The starting design was an antibody Fv against an EfeO-type cupredoxin-like domain-containing protein from Alicyclobacillus. Its heavy chain lay mostly against the target's strands, while its light chain reached across to proline-rich loops. All structures and binding effects described here were computed, not measured.

Target: MGLTTVYTSTLTAHAQVSYNVTLTDSGISPATMSASEGEPVSMTIINRGTKVHNFVLPAFFIFTSNLQPGSSTSAKFTPDKTGSFPYYSDTGGQPEPGLRGTMAVH

Starting design: VH: EVQLVQSGAEVKKPGSSVKVSCKASGYNFSQFIIHWVRQAPGQSLEWIGYIIPIIGLTDYNQKFKNRATLTVDNPTNTAYMELSSLRSEDTAFYYCVNLFNIDDYWGQGTLVTVSS VL: DIQLTQSPSTLSASVGDRVTITCRASESKNKYSSNLLTWFQQKPGKAPKLLMYAASYLQSGVPSRFSGSGSGTEFTLTISSLQPDDFATYYCQQEYENRWSFGQGTKVEVK

Predicted structure:
């Protein structure tokens, strides 16, 4: 008799979500990250491009340092508000072309 | 190739509802926000709202929040905009829009005409 | 939500003219949201087409006679030497937390 594994986010009061974020010279993957208000979010962010990039999510005060090609960093936050919030790579506060996504908090 | 293909033109009576569809192809539909915009003939662009398909999260221009409903059907890569309690001033072209990466993709527009 | 006011509403110009269109936002939320200003070009019977993004970046395939500038609450689209293909209506659009605002448009028409 096989054991059926039931995955449920209700086993704990505090579900967590983790993302592998890839920066390239033309985009950020994933294009949308989602979470629930109060749910910790952990991100591992790697630059797989040939140029220097960073990761900013200003609505939740995430501002990484510049990442050299091949470098990675991590960032964590717990969303305290619902809505949709842009993240991007920037140069001096100016978003880089195409390097944008959305953090969707439900 | 990314495409947004909308349902055809509609003629509606005041007080009725309309539901415009927007079928997407050529990209990962659930990963990208869809906006809806309208434009009455000869008038400015007007933002209706957005939907984030992967979780169904919506937000609306306050002008429309009591009459507009945005939904998606992820298995068919289709977004919907429903507008209820139609009035003559709702006569407009309705567009679905995706501004991802560095390209803009607009549906071809759906003319909704509201008249008695 | 941010209100966008364009000026002028209508502009008569000749081929070769330098054209300047302004877009004023009612407030500035922060430099990241203010920089999410987009310019669209629209010709009759067609959907709008993205012309410039992030206030000053030119969309691929758009001629270099188009340029954009500004920050905070004041933004400008400039066409250095108007061409026949440039007679159209231009809209600014600003985004704050994925909510959109549009200017009322500027129609550039033949003098």
């Amino acid at each position: 008799m096989g054991l059926t594994t039931v995955y449920t986010s209700t086993l704990t009061a505090h579900a967590q979500v983790s993302y592998n974020v890839t920066l390239t010279d033309s985009g950020i993957s994933p294009a949308t990250m989602s979470a629930s208000e109060g749910e910790p979010v952990s991100m591992t962010i790697i630059n797989r491009g040939t140029k220097v990039h960073n990761f900013v999510l200003p609505a939740f005060f995430i501002f990484t340092s510049n990442l050299q090609p091949g470098s990675s960093t991590s960032a964590k936050f717990t969303p305290d508000k619902t809505g949709s919030f842009p993240y991007y790579s920037d140069t001096g506060g100016q978003p880089e072309p195409g390097l944008r996504g959305t953090m969707a908090v439900h | 190739e990314v495409q947004l293909v909308q349902s055809g033109a509609e003629v509606k009576k005041p007080g009725s509802s309309v539901k415009v569809s927007c079928k997407a192809s050529g990209y990962n539909f659930s990963q990208f926000i869809i906006h809806w915009v309208r434009q009455a003939p000869g008038q400015s662009l007007e933002w209706i709202g957005y939907i984030i398909p992967i979780i169904g999260l919506t937000d609306y221009n306050q002008k429309f929040k009591n009459r507009a409903t945005l939904t998606v059907d992820n298995p068919t890569n289709t977004a919907y905009m429903e507008l209820s309690s139609l009035r003559s001033e709702d006569t407009a072209f309705y567009y679905c829009v995706n501004l991802f990466n560095i390209d803009d993709y607009w549906g071809q527009g759906t003319l909704v005409t509201v008249s008695s | 939500d941010i209100q966008l006011t364009q000026s002028p509403s209508t502009l008569s110009a000749s081929v070769g003219d330098r054209v300047t269109i302004t877009c004023r936002a009612s407030e500035s939320k922060n430099k990241y949201s203010s920089n999410l200003l987009t310019w669209f070009q629209q010709k009759p019977g067609k959907a709008p087409k993205l012309l410039m993004y992030a206030a000053s970046y030119l969309q691929s395939g758009v001629p270099s006679r188009f340029s954009g500038s500004g920050s905070g609450t004041e933004f400008t689209l400039t066409i250095s030497s108007l061409q026949p293909d440039d007679f159209a209506t231009y809209y600014c659009q600003q985004e704050y937390e994925n909510r959109w605002s549009f200017g009322q448009g500027t129609k550039v028409e033949v003098k």

Numbering runs sequentially along each chain. Binder residues are marked heavy or light, and all others belong to the target.

Round 1 changed heavy glutamine 31 to valine and light tyrosine 53 to tryptophan. The glutamine had hydrogen-bonded to the backbone of Ala31 and Thr32, and the tyrosine had rested on Pro97. The prediction for the pair was that binding fell sharply. No reliable pose emerged, so lost hydrogen bonding could not be separated from added bulk.

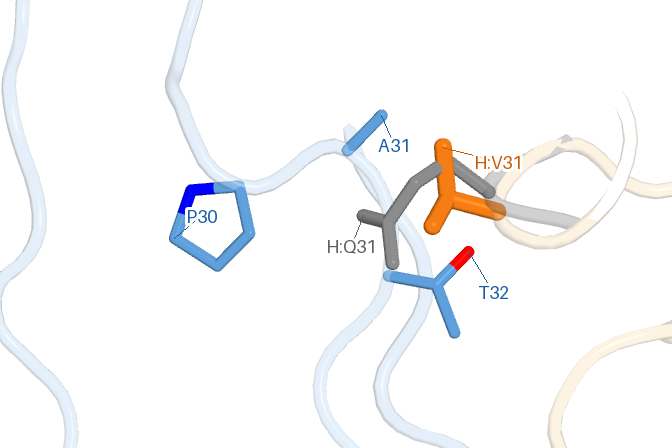
Heavy glutamine 31 to valine near Ala31 and Thr32, with the old side chain gray, the new one orange and target residues blue. Dashes in these pictures mark polar contacts in a single prediction; the discussion ignores those that don't recur across predictions.

Round 2 changed light asparagine 98, which hydrogen-bonded to Ser84 and Arg100, to tyrosine. Following this substitution, the target was predicted to be bound far less well than by the parent sequence, still the starting design. The complex could not be placed with confidence. A large ring probably did not fit this polar site.

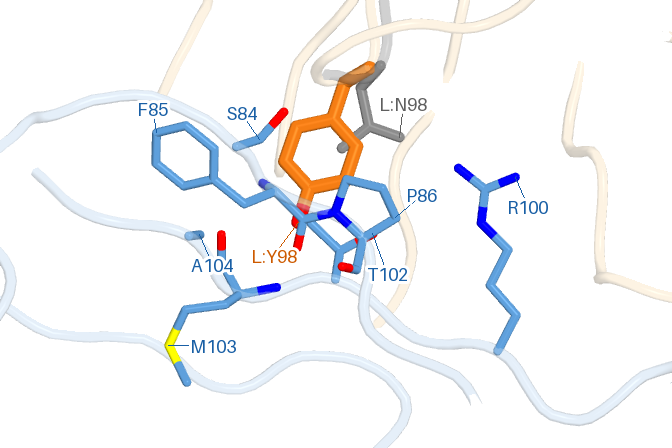
Light asparagine 98 to tyrosine near Ser84 and Arg100.

Round 3 changed heavy glutamine 31 to glutamate, heavy isoleucine 55 to valine and light lysine 31 to tyrosine. The glutamine had bonded to target backbone, the isoleucine had covered Ser34, Ala104 and His106, and the lysine had no lasting contact. The set was expected to improve binding greatly, and it became the parent sequence.

Light Tyr31 lay against Pro58, Pro86 and Tyr88, hydrogen-bonding to the Pro86 backbone and, through its own backbone, to Tyr88. Nearby, light Ser34 gained contacts with Tyr88 and Pro95. Heavy Glu31 still bonded to Ala31 and Thr32, while heavy Val55 only grazed the target. Aromatic rings suit proline surfaces, but this round could not apportion the credit.

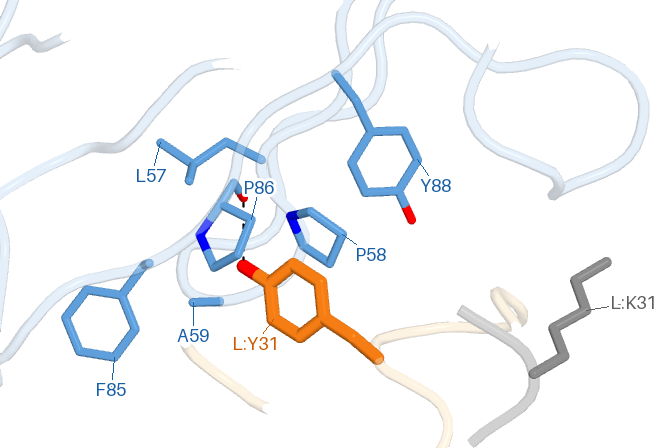
Light lysine 31 to tyrosine near Pro58, Pro86 and Tyr88.

Round 4 changed heavy glutamate 31 to leucine and light glutamate 95 to tyrosine. The former had bonded to Ala31 and Thr32, and the latter had formed a salt bridge with Arg100. Computed binding went steeply down, with no dependable pose. Losing either carboxylate might have been responsible.

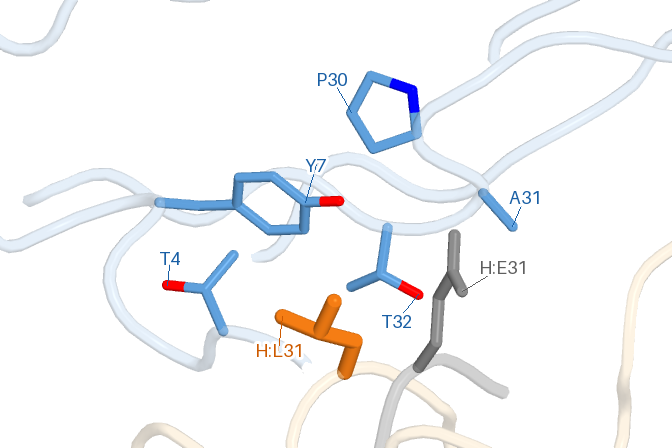
Heavy glutamate 31 to leucine near Ala31 and Thr32.

Round 5 changed light alanine 55, which had no persistent target contact, to threonine. The variant was predicted to hold the target less well than the parent sequence. The threonine made no contact either, yet light Tyr31 lost Pro86 and light Ser34 lost its bond to Tyr88. The branched side chain may have disturbed the neighboring loop indirectly.

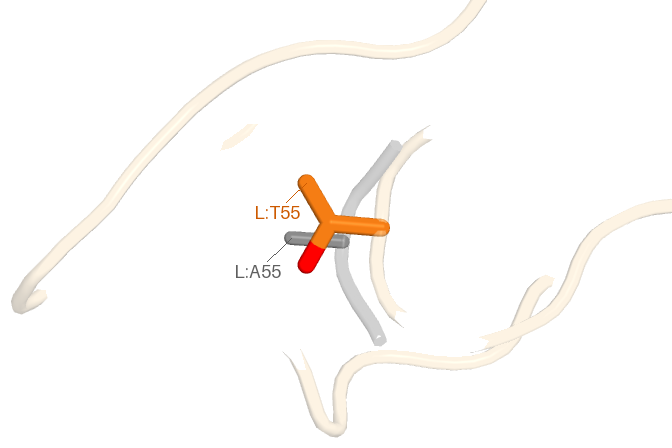
Light alanine 55 to threonine, with no target residue close enough to draw.

Round 6 changed light serine 33, hydrogen-bonded to the Gly93 backbone, to leucine. This substitution was expected to weaken binding. The leucine reached Tyr88 and Pro95, but light Tyr31 came away from Pro58 and Pro86. The new packing apparently did not repay the lost hydrogen bond and the displaced ring.

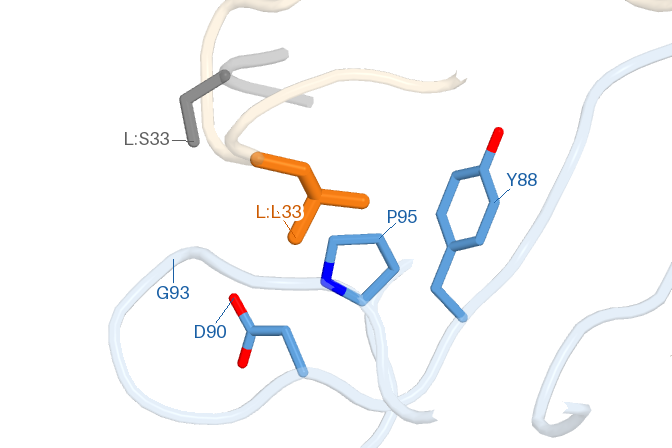
Light serine 33 to leucine near Tyr88, Gly93 and Pro95.

Round 7 changed light tyrosine 31, seated on Pro58, Pro86 and Tyr88, to asparagine. Here the prediction was that binding dropped. The asparagine merely brushed Gly93 and Pro95. Light Tyr32 shifted from Pro58 to Pro86 and light Asn98 gained a bond to Thr102, while heavy-chain packing on Ser84 and Pro97 was lost. A small amide evidently could not replace the ring's broad surface.

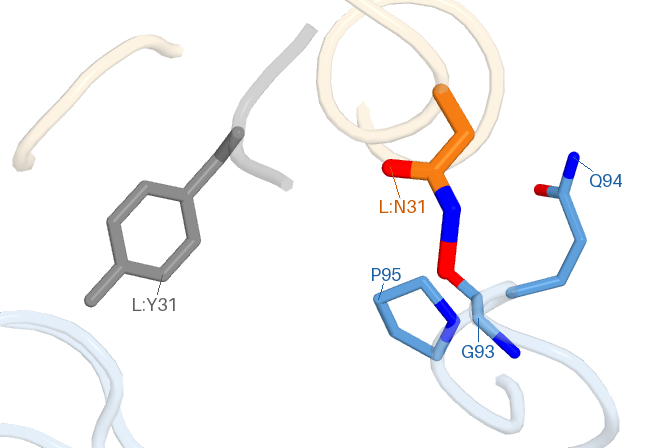
Light tyrosine 31 to asparagine near Gly93, Gln94 and Pro95.

Round 8 changed heavy glutamate 31 to glutamine, heavy leucine 57 to asparagine and light tyrosine 31 to lysine. These had engaged Ala31 and Thr32, Ala104, and the patch around Pro86, respectively. Afterward, the target was predicted to be bound much more weakly than by the parent sequence. No trustworthy pose was found, though the loss of both nonpolar surfaces was a plausible cause.

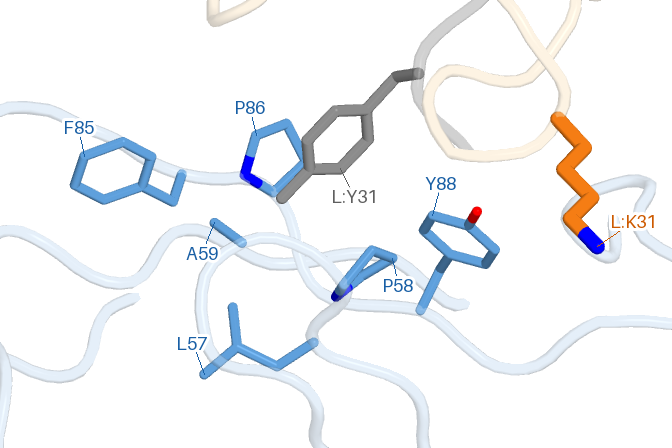
Light tyrosine 31 to lysine near Pro58, Pro86 and Tyr88.

Round 9 changed heavy tyrosine 50 to valine and light serine 34 to glutamate. The tyrosine had packed against and bonded to Ser84, while the serine had bonded to Tyr88 and the Gly93 backbone and touched Pro95. The pair was expected to weaken binding greatly. The valine hardly reached Ser84, although heavy Ile52 now did. The glutamate engaged Tyr88, but light Tyr31 lost its packing there and on Pro86, suggesting crowding as one possible cause.

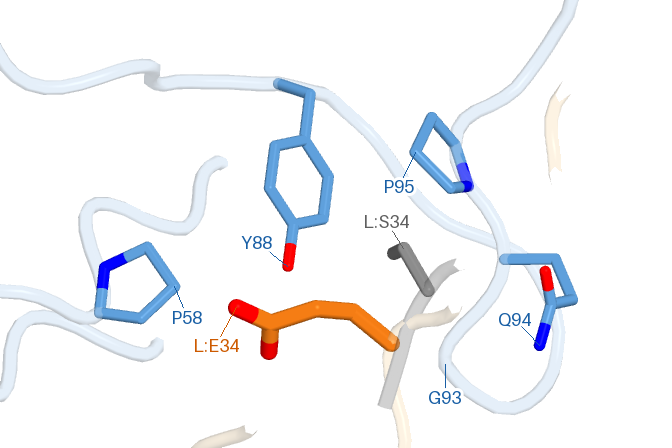
Light serine 34 to glutamate near Tyr88, Gly93 and Pro95.

Round 10 changed light serine 34 to glycine, removing the side chain that met Tyr88, Gly93 and Pro95. Predicted binding was down. The glycine made no lasting contact, and light Tyr31 lost its Pro86 bond and Tyr88 packing. Some side chain here probably helped to steady the loop.

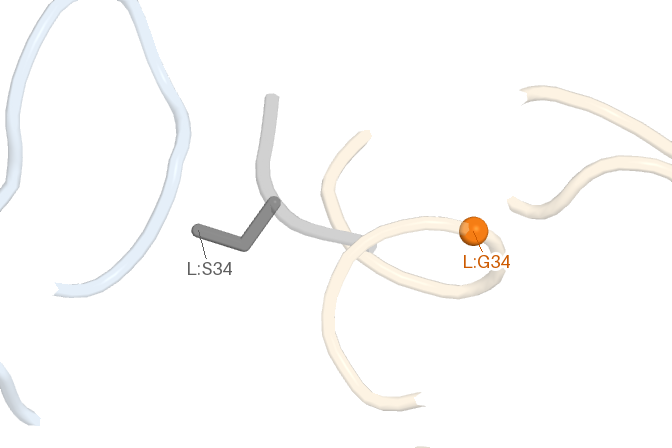
Light serine 34 to glycine, with no target residue close enough to draw.

Round 11 changed heavy isoleucine 54 to alanine, light leucine 36 to isoleucine and light alanine 54 to methionine. The originals had only skimmed Thr32, Pro95 and Arg100, and Gln94, respectively. The variant was predicted to bind less well than the parent sequence. The methionine lay on Pro95 and Pro97, the alanine lost contact, and the isoleucine just grazed Arg100. Light Tyr31 slipped off Pro86 and Tyr88, which may have outweighed the methionine's gain.

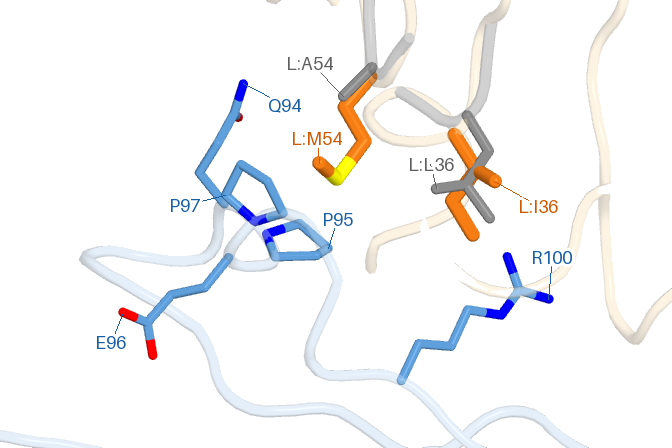
Light alanine 54 to methionine and light leucine 36 to isoleucine near Pro95, Pro97 and Arg100.

Round 12 changed light tyrosine 32, which lay against Pro58 and Phe63, to arginine. The substitution was expected to weaken binding. The arginine kept only Phe63, and light Tyr31 and Ser34 both lost contacts, although light Glu97 gained a salt bridge with Lys81. A flexible, charged chain seemed a poor match for this nonpolar surface.

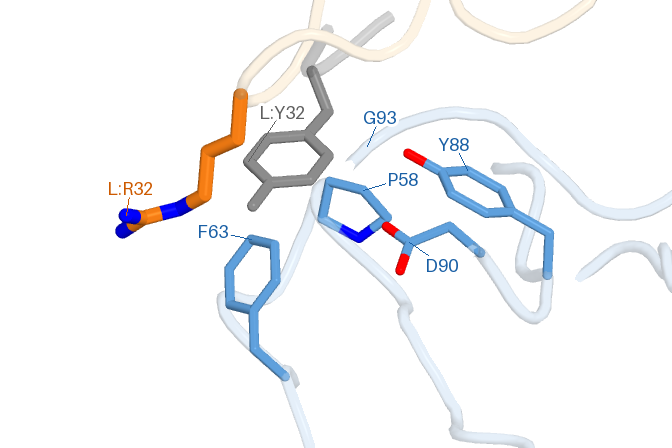
Light tyrosine 32 to arginine near Pro58 and Phe63.

Round 13 changed heavy isoleucine 102 to asparagine and light serine 34 to alanine. The isoleucine had touched Pro97, and the serine Tyr88, Gly93 and Pro95. Computed binding went up, and this variant became the parent sequence. The asparagine stayed on Pro97, and the alanine nestled against Tyr88 and Pro95. A methyl group may have served as well as a hydroxyl between those rings, but neither substitution was tested alone.

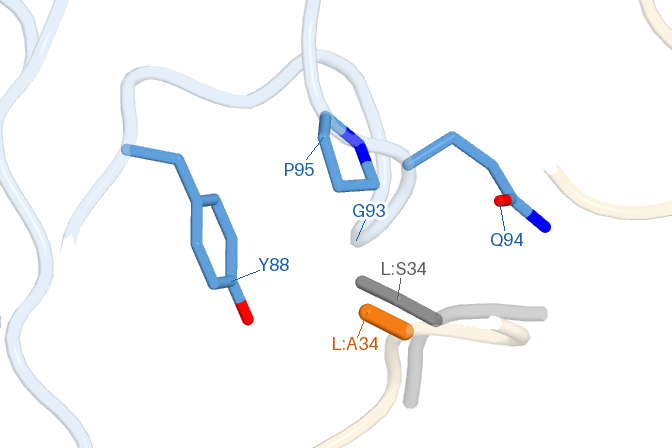
Light serine 34 to alanine near Tyr88 and Pro95.

Round 14 changed light asparagine 35 to aspartate and light tyrosine 57 to arginine. The asparagine had grazed Gln94 and the tyrosine had leaned on it. The target was predicted to be bound about as well as by the parent sequence, which was retained. The aspartate remained marginal, while the arginine kept the packing and bonded to the backbone of Gln94 and Pro95. The contacts did not explain why these bonds brought no gain.

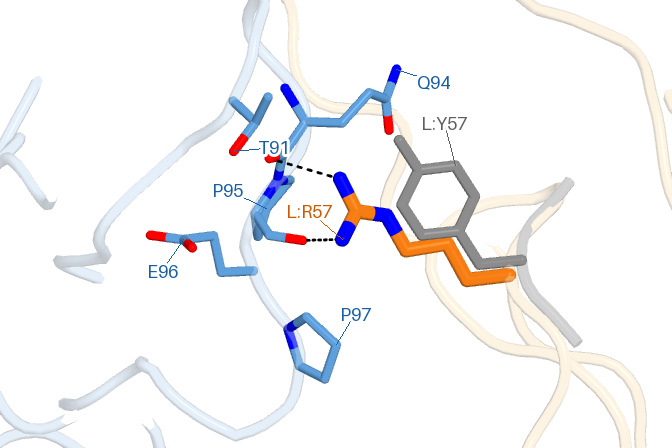
Light tyrosine 57 to arginine near Gln94 and Pro95.

Round 15 changed heavy glutamate 31 to glutamine and light tyrosine 31 to lysine, withdrawing the residues on Ala31 and Thr32 and on Pro58, Pro86 and Tyr88. The pair was expected to weaken binding severely. The glutamine held Thr32 but not Ala31, and the lysine found no steady partner. Together with round 7, this implicated the tyrosine, although the glutamate's share remained unknown.

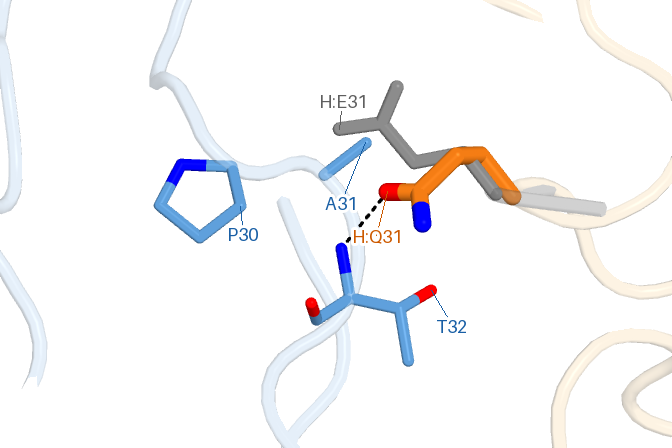
Heavy glutamate 31 to glutamine near Ala31 and Thr32.

Round 16 changed heavy tyrosine 50, lying on Ser84, to arginine, and light alanine 34, against Tyr88 and Pro95, to glutamate. Predicted binding fell sharply, and no credible pose remained. As in round 9, the tyrosine's removal coincided with a long, charged side chain at light 34, so either could have been the cause.

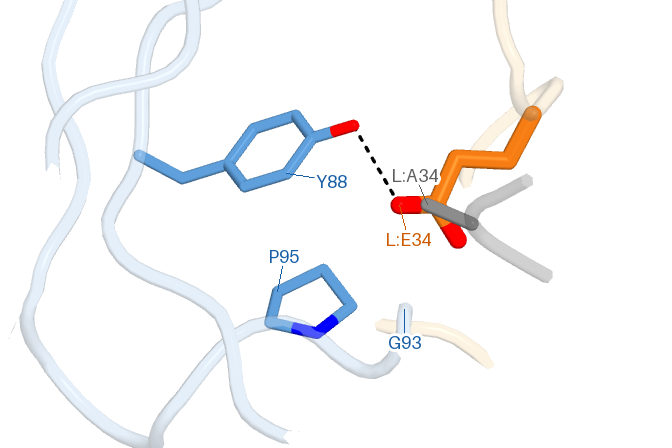
Light alanine 34 to glutamate near Tyr88 and Pro95.

Round 17 changed light tyrosine 32, on Pro58 and Phe63, to leucine. The variant was predicted to bind far less well than the parent sequence. The leucine had no stable contact, and light Tyr31 lost its Pro86 bond and Tyr88 packing. Taken with the arginine result, this suggested that the ring's shape and reach mattered more than hydrophobicity alone.

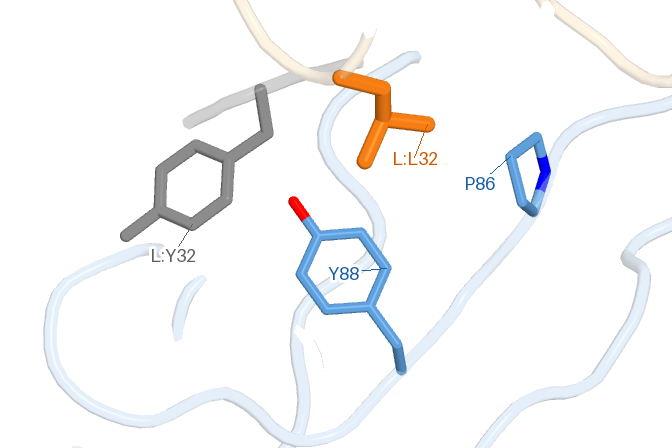
Light tyrosine 32 to leucine, shown with Pro86 and Tyr88.

Round 18 changed light leucine 36, which scarcely reached Pro95, to phenylalanine. The substitution was expected to improve binding, and it was kept. The ring met Pro86, Tyr88, Pro95 and Arg100, and light Tyr31 added Ala59. It probably filled a hollow that neither leucine nor isoleucine could span.

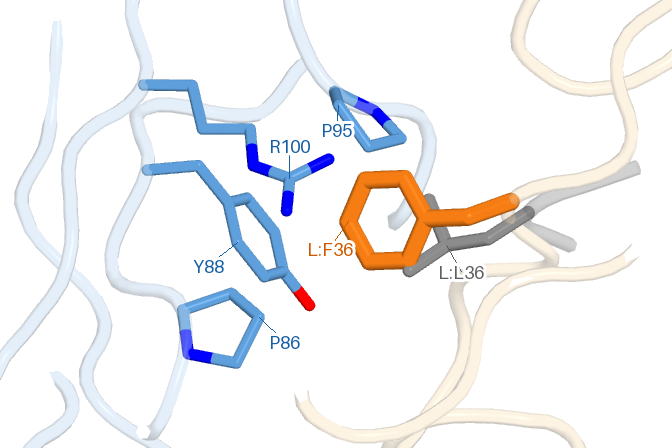
Light leucine 36 to phenylalanine near Pro86, Tyr88, Pro95 and Arg100.

This was the best design overall, with a confidently modelled interface and far better predicted binding than the start. It carried the substitutions heavy Glu31, Val55 and Asn102, and light Tyr31, Ala34 and Phe36.

Final design: VH: EVQLVQSGAEVKKPGSSVKVSCKASGYNFSEFIIHWVRQAPGQSLEWIGYIIPIVGLTDYNQKFKNRATLTVDNPTNTAYMELSSLRSEDTAFYYCVNLFNNDDYWGQGTLVTVSS VL: DIQLTQSPSTLSASVGDRVTITCRASESKNYYSANFLTWFQQKPGKAPKLLMYAASYLQSGVPSRFSGSGSGTEFTLTISSLQPDDFATYYCQQEYENRWSFGQGTKVEVK

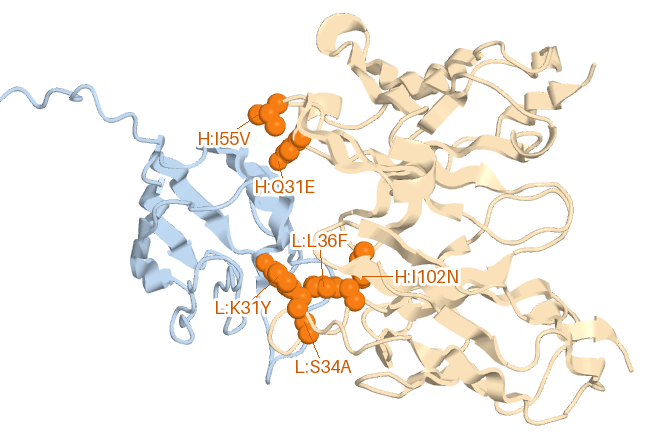
The whole final complex, with the target pale blue, the binder pale orange and side chains that differ from the start as orange spheres.

Above all, the predictions favored aromatic rings against the target's prolines and aromatic residues: light Tyr31 on Pro58, Pro86 and Tyr88, light Tyr32 on Pro58 and Phe63, and light Phe36 between Pro86, Tyr88, Pro95 and Arg100. Around these they favored small side chains, with serine at light 33, alanine or serine at light 34, and alanine at light 55. Light Asn98 supplied a compact polar link to Ser84 and Arg100. Light Glu95 on Arg100, heavy Tyr50 on Ser84 and heavy Glu31 on Ala31 and Thr32 also looked worth keeping, though none was changed alone.

The predictions argued against nonaromatic residues at light 31 and 32, glycine at light 34 and bulk at light 33 or 98, and less certainly against glutamate at light 34. New contacts elsewhere did not pay when they came with light Tyr31 loosening from Pro86 and Tyr88.